# A nanobody against a Vibrio DUF1488 protein

The binder covered a largely helical face of a DUF1488 domain-containing protein from Vibrio. Acidic side chains ran along this surface, interspersed with leucines and a phenylalanine, and a short loop and the C-terminal tail lay at its edges. The binder was a nanobody (VHH) of 117 residues.

Target sequence: MNQSVLFSDMKTWDEQRQSIYFTAQQGGALIDCWINKAGLEALSQKPVLDGPQAIQRFEECRFDIEDLAQEQIEDEAYNEAGEIEVIISLA

Starting nanobody sequence: QVQLVESGGGLVQAGGSLRLSCAASGIDISTFSMAWYRQDPGKQRALVARIGIFGRTEYDDSVKGRFTISRDNAKNTVHLQMNSLKPEDTAVYYCNAQTSSGDLDYWGQGTQVTVSS

Predicted complex (target, then binder):
């Protein structure tokens, strides 16, 4: 309850991983977060052809991406590397 | 044909409550970010409250603790519970539906809220 999750403004496209890297902070701890190309395409309903487009899709959909990342952080749903991998599931 | 139809506005005394409703047709709101905006004469519409596709809410500072936005995807409706109303809350309130990316943007016709002292 007092362990709020805050997100930084920075984000970086990783070409090898085909994913956006971004960070969150909870209780002073930094948390590495990722959302892949497929997730960005699913959420935005637009293709992601390169890094600049990935960044644009992320910015457009930031509110929803951060919502899911926060939910996974609160559920402690870290992967084996201790990261949050945001998964887009639209009904 | 997408339609957003607001209801529940009206005249109320300061300190009172109103519940605004927005009924959507022509879209399934479950994939839309929903919001309430207000408009004062001669000004741009201003965000009052937003509820994202996955449930995150955002409020203008002037209404935090007094207003609550909620969505009912099964009924295709969005609500704004307005408590502890003040005369400065007087405005036309609009329902808005927007895709996560912002590409599609739909608006209702608005409903008048008037708060008397």
């Amino acid at each position: 309850m007092n362990q709020s999750v805050l997100f930084s403004d920075m984000k970086t496209w990783d070409e090898q991983r085909q994913s956006i890297y971004f960070t969150a902070q909870q209780g002073g701890a930094l948390i590495d977060c990722w959302i892949n190309k497929a997730g960005l395409e699913a959420l935005s309903q637009k293709p992601v052809l390169d890094g600049p487009q990935a960044i644009q899709r992320f910015e457009e959909c930031r509110f929803d991406i951060e919502d899911l990342a926060q939910e996974q952080i609160e559920d402690e749903a870290y992967n084996e590397a201790g990261e949050i991998e945001v998964i887009i599931s639209l009904a | 044909q997408v339609q957003l139809v607001e209801s529940g506005g009206g005249l109320v005394q300061a300190g009172g409550s109103l519940r605004l409703s927005c009924a959507a047709s022509g879209i399934d709101i479950s994939t839309f970010s929903m919001a309430w905006y207000r408009q004062d004469p001669g000004k741009q519409r201003a965000l009052v409250a937003r509820i994202g596709i996955f449930g995150r809410t955002e409020y203008d500072d002037s209404v935090k603790g007094r207003f609550t936005i909620s969505r009912d995807n099964a009924k295709n409706t969005v609500h704004l519970q307005m408590n502890s109303l003040k005369p400065e809350d007087t405005a036309v309130y609009y329902c808005n539906a927007q895709t996560s990316s912002g590409d599609l943007d739909y608006w209702g016709q608005g409903t008048q809220v008037t708060v008397s002292s």

Residues are numbered sequentially along each chain, not by an antibody scheme. All structures and changes in binding came from a computational model's assessment of predicted interfaces, and none was measured.

At the start, the nanobody's CDR2 loop lay along the target helix bearing Phe63, Asp64 and Asp67, while CDR3 reached the target's Leu43, Ser44, Lys46, Glu60 and Cys61. Each trial mutated the best design so far, called the incumbent, and was compared with it.

## The three binding loops

Trial 1 put tryptophan in place of Phe54 and serine in place of Arg56, both in CDR2, and ranked far lower than the starting design. Phe54 had packed against the target's Leu43, Asp64, Leu68 and Leu90. Arg56 had lain across the target's Phe63 and Asp67, hydrogen bonding to both and forming a salt bridge with Glu66. The variant could not be placed reliably on the target. A larger ring may have fitted poorly, and serine lacked arginine's reach and charge, but the two effects could not be separated.

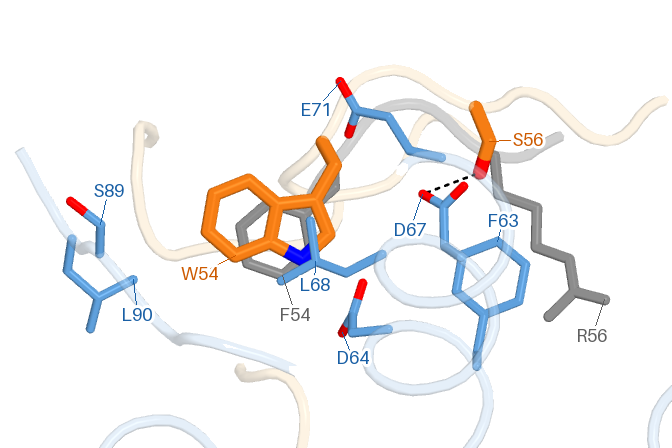
Tryptophan at 54 and serine at 56 near the target's Phe63, Asp67 and Leu68, with old side chains gray, new ones orange and target residues blue. Only one of the repeated predictions is pictured each time, with dashes for its possible hydrogen bonds; the text counts only contacts that most of the models share.

In trial 2, phenylalanine in place of Ile29 in CDR1 scored above the starting design and became the incumbent. Neither side chain touched the target consistently, so the contacts did not explain the gain. Better packing within the nanobody was one possibility.

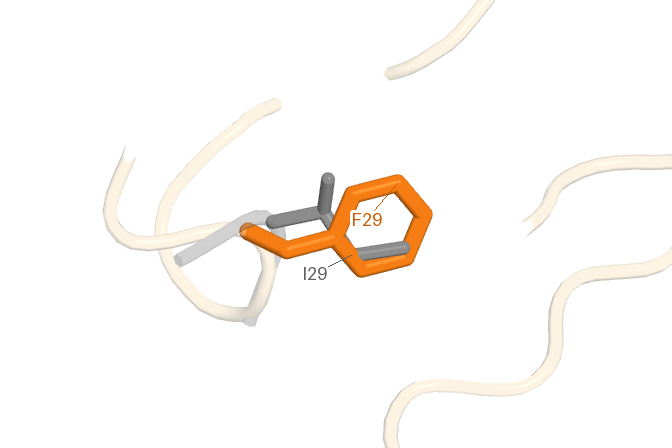
Phenylalanine in place of Ile29, with no target residue close enough to be drawn.

Trial 3 introduced phenylalanine in place of Arg50, serine in place of Phe54 and tyrosine in place of Gly55. The predicted effect was strongly negative, and no dependable pose emerged. In the incumbent, Arg50 had rested on the target's Phe63, and the backbone of Gly55 had hydrogen bonded to the target's Asp67. Serine may have left Phe54's leucine patch uncovered, and tyrosine may have strained a turn suited to glycine.

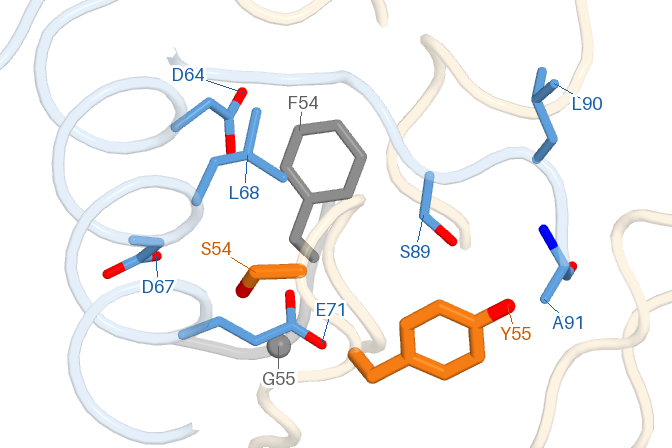
Serine at 54 and tyrosine at 55 near the target's Asp64, Asp67, Leu68 and Leu90.

With isoleucine in place of Gly52 in CDR2 and phenylalanine in place of Ser100 in CDR3, trial 4 underperformed badly in silico. Gly52 had only grazed the target's Phe63 and Asp64, while Ser100 had nestled against Leu43 and Cys61 and hydrogen bonded to Asp64. The model found no convincing arrangement for the variant, perhaps because one or both sites had little room to spare.

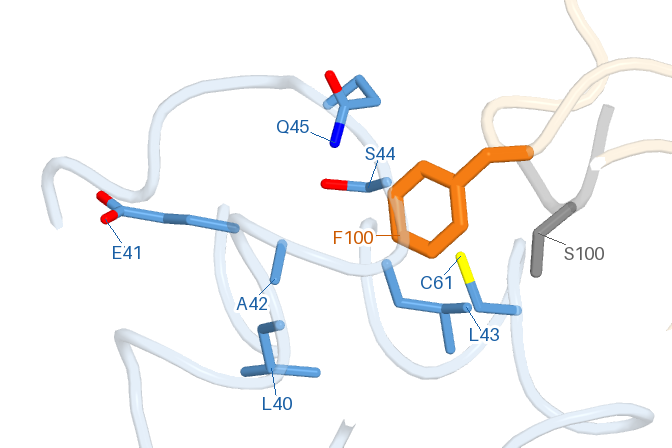
Phenylalanine in place of Ser100 near the target's Leu43, Ser44 and Cys61, with the variant laid onto the earlier pose.

Trial 5, with lysine in place of Ile53 and aspartate in place of Gly55, ranked lower than the incumbent. Ile53 had packed on the target's Asp64 and bonded to it through the backbone. In a shifted pose, Lys53 instead made a backbone hydrogen bond to Asp67 and a salt bridge with Glu71. Asp55 made no lasting contact, plausibly being repelled by the acidic helix. The binder's Phe54 left the target's Asp64 and Leu90 for Glu71, and Arg56 exchanged its bond to the Phe63 backbone for one to Gln70. The new contacts apparently did not repay the losses.

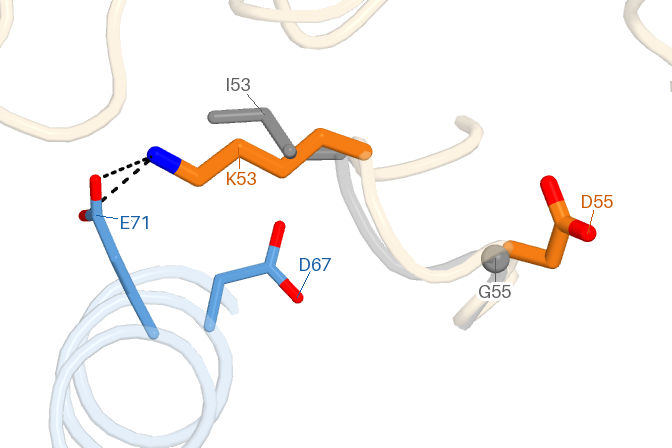
Lysine at 53 and aspartate at 55 near the target's Asp67 and Glu71, with the old binder laid onto the new pose.

## The rim and centre of the interface

Trial 6 combined threonine in place of Asp28 in CDR1 with glutamate in place of Asp105 in CDR3. It outperformed the incumbent in silico, and both mutations were carried forward. Neither position engaged the target before or after, leaving the gain unexplained by contacts. Shedding a negative charge might have helped against an acidic partner, but neither mutation was tried alone.

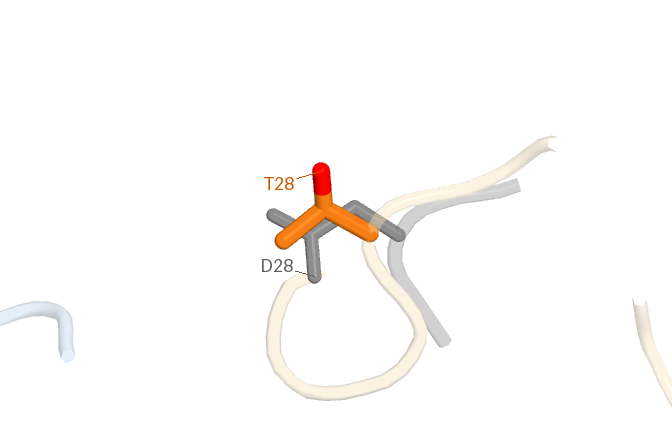
Threonine in place of Asp28, with no target residue near enough to appear.

Valine in place of Gly52 and tryptophan in place of Asp103 scored far below the incumbent in trial 7. Asp103, in CDR3, had packed against the target's Lys46 and formed a salt bridge with it, which tryptophan could not do. Valine added bulk where glycine had skimmed the helix. Either change could have left the model unable to settle on a pose.

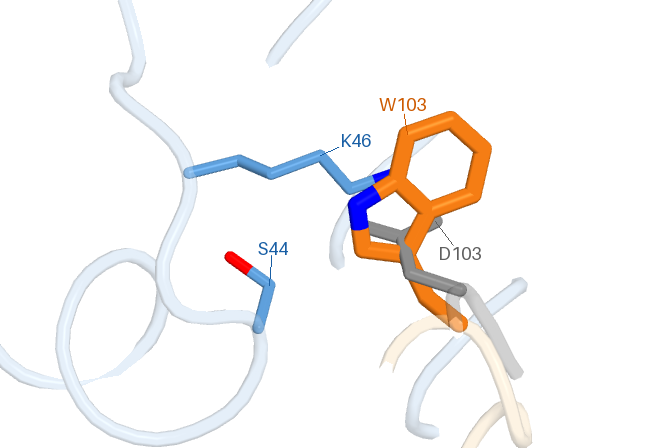
Tryptophan in place of Asp103 beside the target's Ser44 and Lys46.

Trial 8 tested glutamate in place of Asp103 alone and ranked about level with the incumbent, which was retained. The longer side chain still packed on the target's Lys46 but no longer formed the salt bridge. That particular pairing therefore seemed dispensable, at least while the residue remained acidic and in contact.

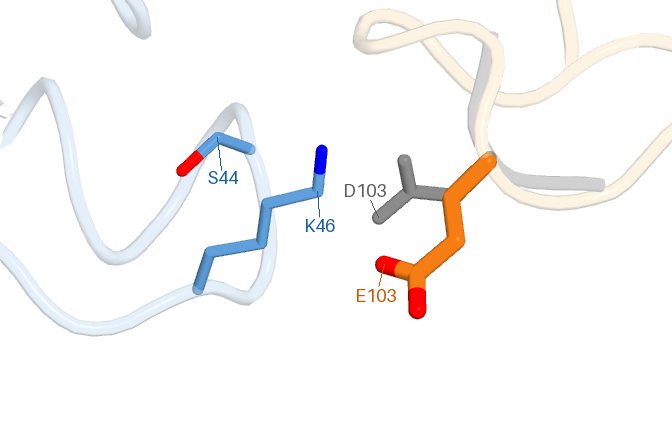
Glutamate in place of Asp103 beside the target's Ser44 and Lys46.

In trial 9, valine in place of Phe54 had a large negative predicted effect. No reliable pose remained, and this time a single mutation was responsible. Valine was hydrophobic too, but probably too short to span the target's Leu43, Leu68 and Leu90 as the phenyl ring had.

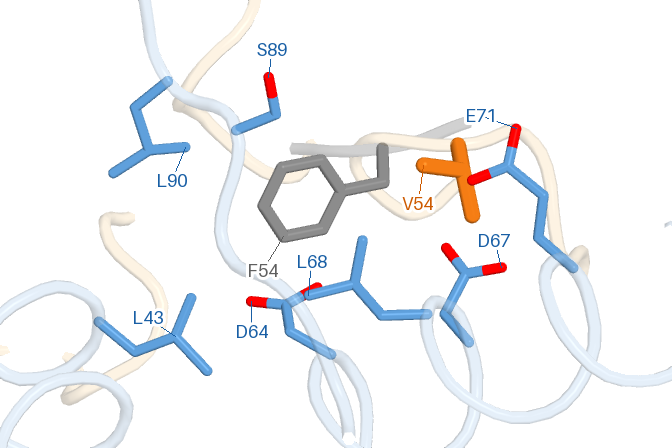
Valine in place of Phe54 among the target's Leu43, Asp64, Leu68 and Leu90.

Trial 10 placed phenylalanine in place of Gly52, arginine in place of Ser101 and glycine in place of Asp103, and ranked far lower. Ser101, in CDR3, had packed on the target's Ser44 and Glu60. Although arginine could in principle have paired with that glutamate, the complex was not predicted with any confidence. Crowding at 52 or 101 and the lost contact with the target's Lys46 were all possible causes.

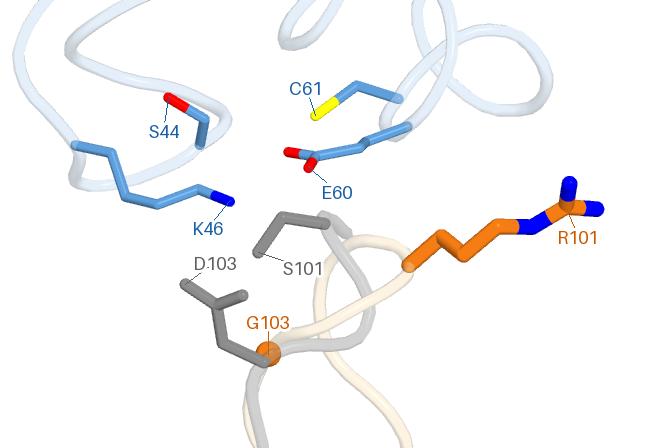
Arginine at 101 and glycine at 103 near the target's Ser44, Lys46 and Glu60, with the variant laid onto the earlier pose.

## CDR1 and the target's C-terminus

Trial 11 brought arginine in place of Thr31 in CDR1, isoleucine in place of Arg50 in CDR2 and lysine in place of Gln98 in CDR3. The predicted effect was positive, and all three passed into the new incumbent. Whereas Thr31 had made no stable contact, Arg31 reached the backbone of the target's last residue, Ala91, and hydrogen bonded to it. Ile50 only brushed the target's Phe63, position 98 stayed out of contact, and the binder's Ile53 lost its backbone bond to Asp64. The new bond was an attractive explanation, though this trial could not apportion the credit.

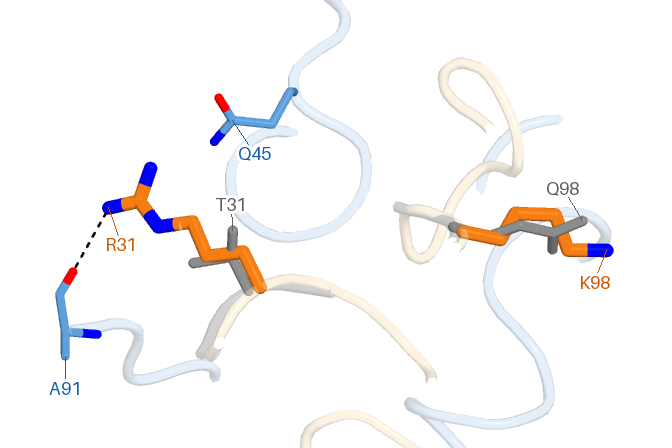
Arginine at 31 and lysine at 98, shown with the target's Gln45 and Ala91.

Glutamine in place of Arg31, together with asparagine in place of Ile53, scored below the incumbent in trial 12. Gln31 lost the bond to the target's Ala91 and merely grazed Leu90, while Asn53 gave up packing on Asp64 for a backbone bond to Asp67. The pose moved, and the binder's Ser33 now bonded to the target's Asp64. Phe54 slid from the target's Leu43 and Asp64 toward Asp67 and Glu71, and Arg56 lost its bond to the Phe63 backbone. As in trial 5, a polar residue at 53 accompanied a less favorable alignment along the helix.

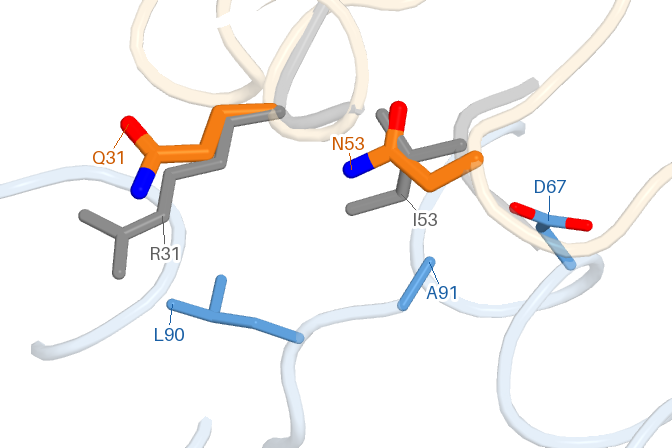
Asparagine at 53 and glutamine at 31 near the target's Asp67, Leu90 and Ala91, with the old binder laid onto the new pose.

Trial 13, with only glycine in place of Arg31, underperformed by a wide margin in silico. The hydrogen bond to the target's Ala91 disappeared and nothing replaced it. This supported a real role for the long, basic side chain in the predicted complex, although glycine might also have loosened CDR1.

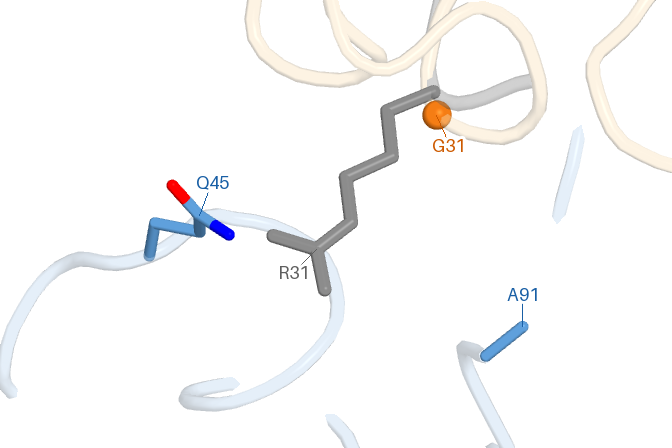
Glycine in place of Arg31, shown with the target's Gln45 and Ala91.

## The acidic helix and the leucine patch

Histidine in place of Arg56 ranked far lower in trial 14. The ring still packed on the target's Phe63 and Asp67, but the hydrogen bonds to them and the salt bridge with Glu66 were gone. The neighboring Gly55 also lost its backbone bond to the target's Asp67. Packing alone was evidently insufficient here, and the shorter, mostly neutral histidine seemed unable to sustain the polar network.

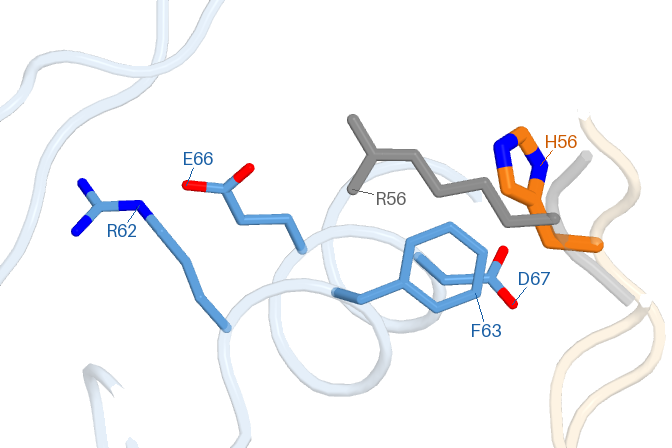
Histidine in place of Arg56 beside the target's Phe63, Glu66 and Asp67.

For trial 15, the mutations were proline in place of Ile53, histidine in place of Ser100 and glycine in place of Asp103. The variant scored far below the incumbent and gave no trustworthy pose. Ile53 and Ser100 had both contacted the target's Asp64, and Asp103 had met Lys46. Proline may have distorted CDR2, histidine may have crowded the target's Leu43 and Cys61, and glycine offered the lysine no side chain.

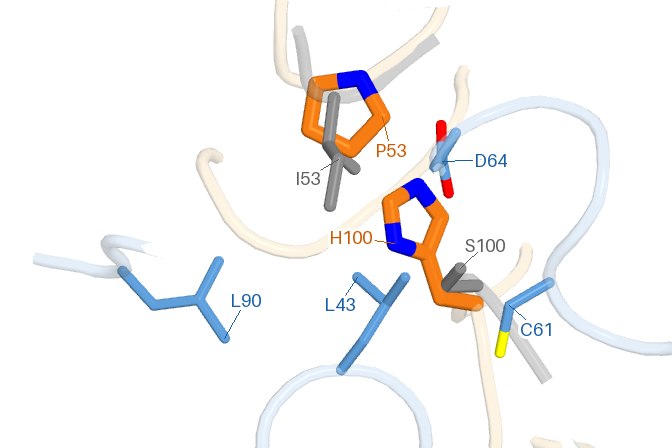
Histidine at 100 and proline at 53 near the target's Leu43, Cys61 and Asp64, with the variant laid onto the earlier pose.

Trial 16 used tyrosine in place of Phe54, isoleucine in place of Glu58 and histidine in place of Ser100. Its predicted effect was sharply negative, with the binder's position again unresolved. Glu58, in CDR2, had packed on the target's Phe63. Tyrosine's hydroxyl might have been unwelcome among the target's leucines, but with histidine again at 100, this conservative change could not be judged separately.

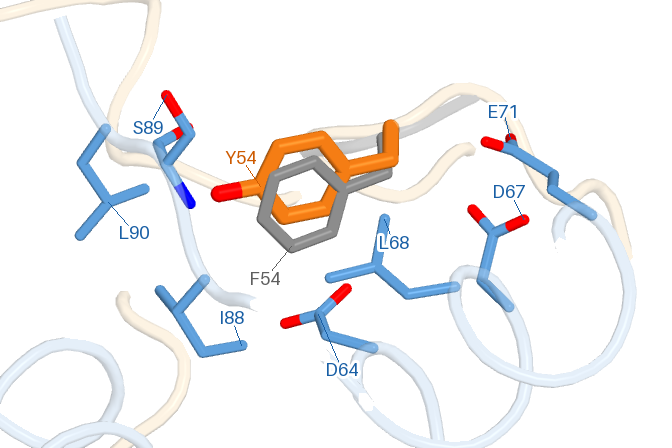
Tyrosine in place of Phe54 near the target's Asp64, Leu68 and Leu90, with the variant laid onto the earlier pose.

Trial 17 restored arginine in place of Ile50 and added leucine in place of Ile53 and aspartate in place of Glu58. It underperformed in silico. Arg50 regained its packing on the target's Phe63, and Asp58 kept contact with the same ring. Leu53 packed on the target's Asp64 and recovered the backbone bond to it. The contacts looked no poorer and did not account for the decline.

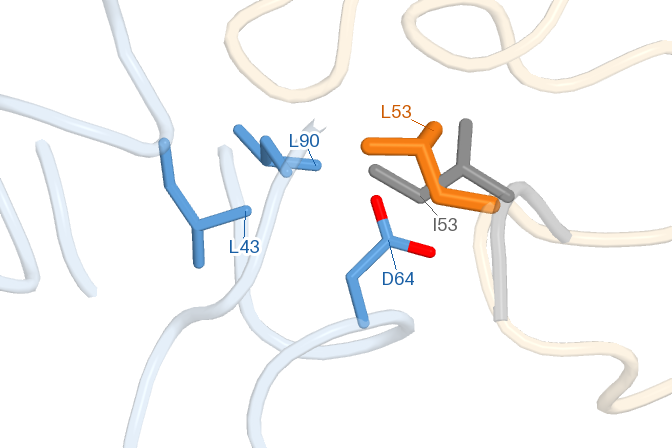
Leucine in place of Ile53 near the target's Leu43, Asp64 and Leu90.

In trial 18, tyrosine in place of Arg31 and methionine in place of Phe54 ranked far lower than the incumbent. Tyr31 formed no persistent contact, forfeiting the bond to the target's Ala91. In a displaced pose, Met54 kept the target's Leu68 but traded Leu43, Asp64 and Leu90 for Asp67 and Glu71. The binder's Ile53 moved from Asp64 to Asp67, Ser100 left Leu43, and Arg56 lost its bond to the Phe63 backbone. New contacts, from Ser33 to the target's Asp64 and from Arg56 to its Phe7, did not appear to compensate.

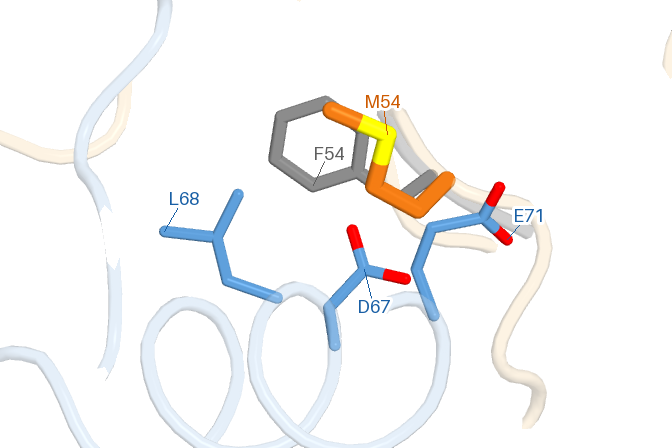
Methionine in place of Phe54 near the target's Asp67, Leu68 and Glu71, with the old binder laid onto the new pose.

## The complex as a whole

The best design overall came from trial 11. It carried Thr28, Phe29, Arg31, Ile50, Lys98 and Glu105, ranked far higher than the starting nanobody, and had a confidently predicted interface.

Final nanobody sequence: QVQLVESGGGLVQAGGSLRLSCAASGITFSRFSMAWYRQDPGKQRALVAIIGIFGRTEYDDSVKGRFTISRDNAKNTVHLQMNSLKPEDTAVYYCNAKTSSGDLEYWGQGTQVTVSS

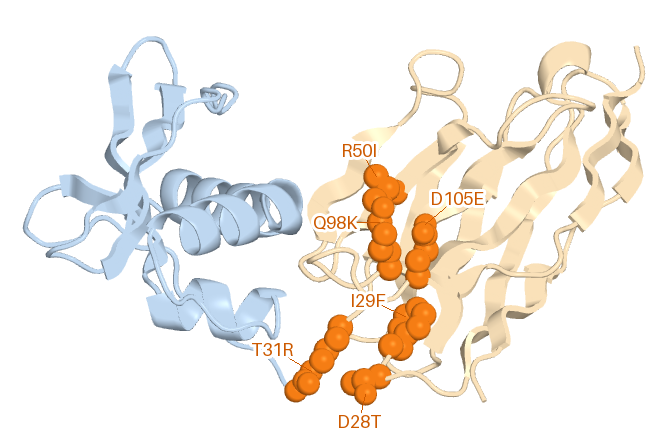
The final complex, with the target pale blue, the binder pale orange and side chains that differ from the start as orange spheres.

## What the target wants from a binder

The predictions favored phenylalanine at binder position 54 to cover the target's leucine patch, arginine at 56 to combine packing with polar bonds along Phe63, Glu66 and Asp67, and arginine at 31 to reach Ala91. Each was supported by a single mutation that scored far below the incumbent.

Evidence elsewhere came mostly from combined mutations. It favored glycine at 52 and 55, isoleucine at 53 against the target's Asp64, glutamate at 58 against Phe63, and small serines at 100 and 101. Either aspartate or glutamate served at 103, facing the target's Lys46. The gains otherwise came with changes at positions that had little or no target contact, for reasons that remained uncertain.

The predictions argued against adding bulk at 52 or 100, shortening the side chains at 31, 54 or 56, and accepting new contacts that came with a slide toward the target's Glu71.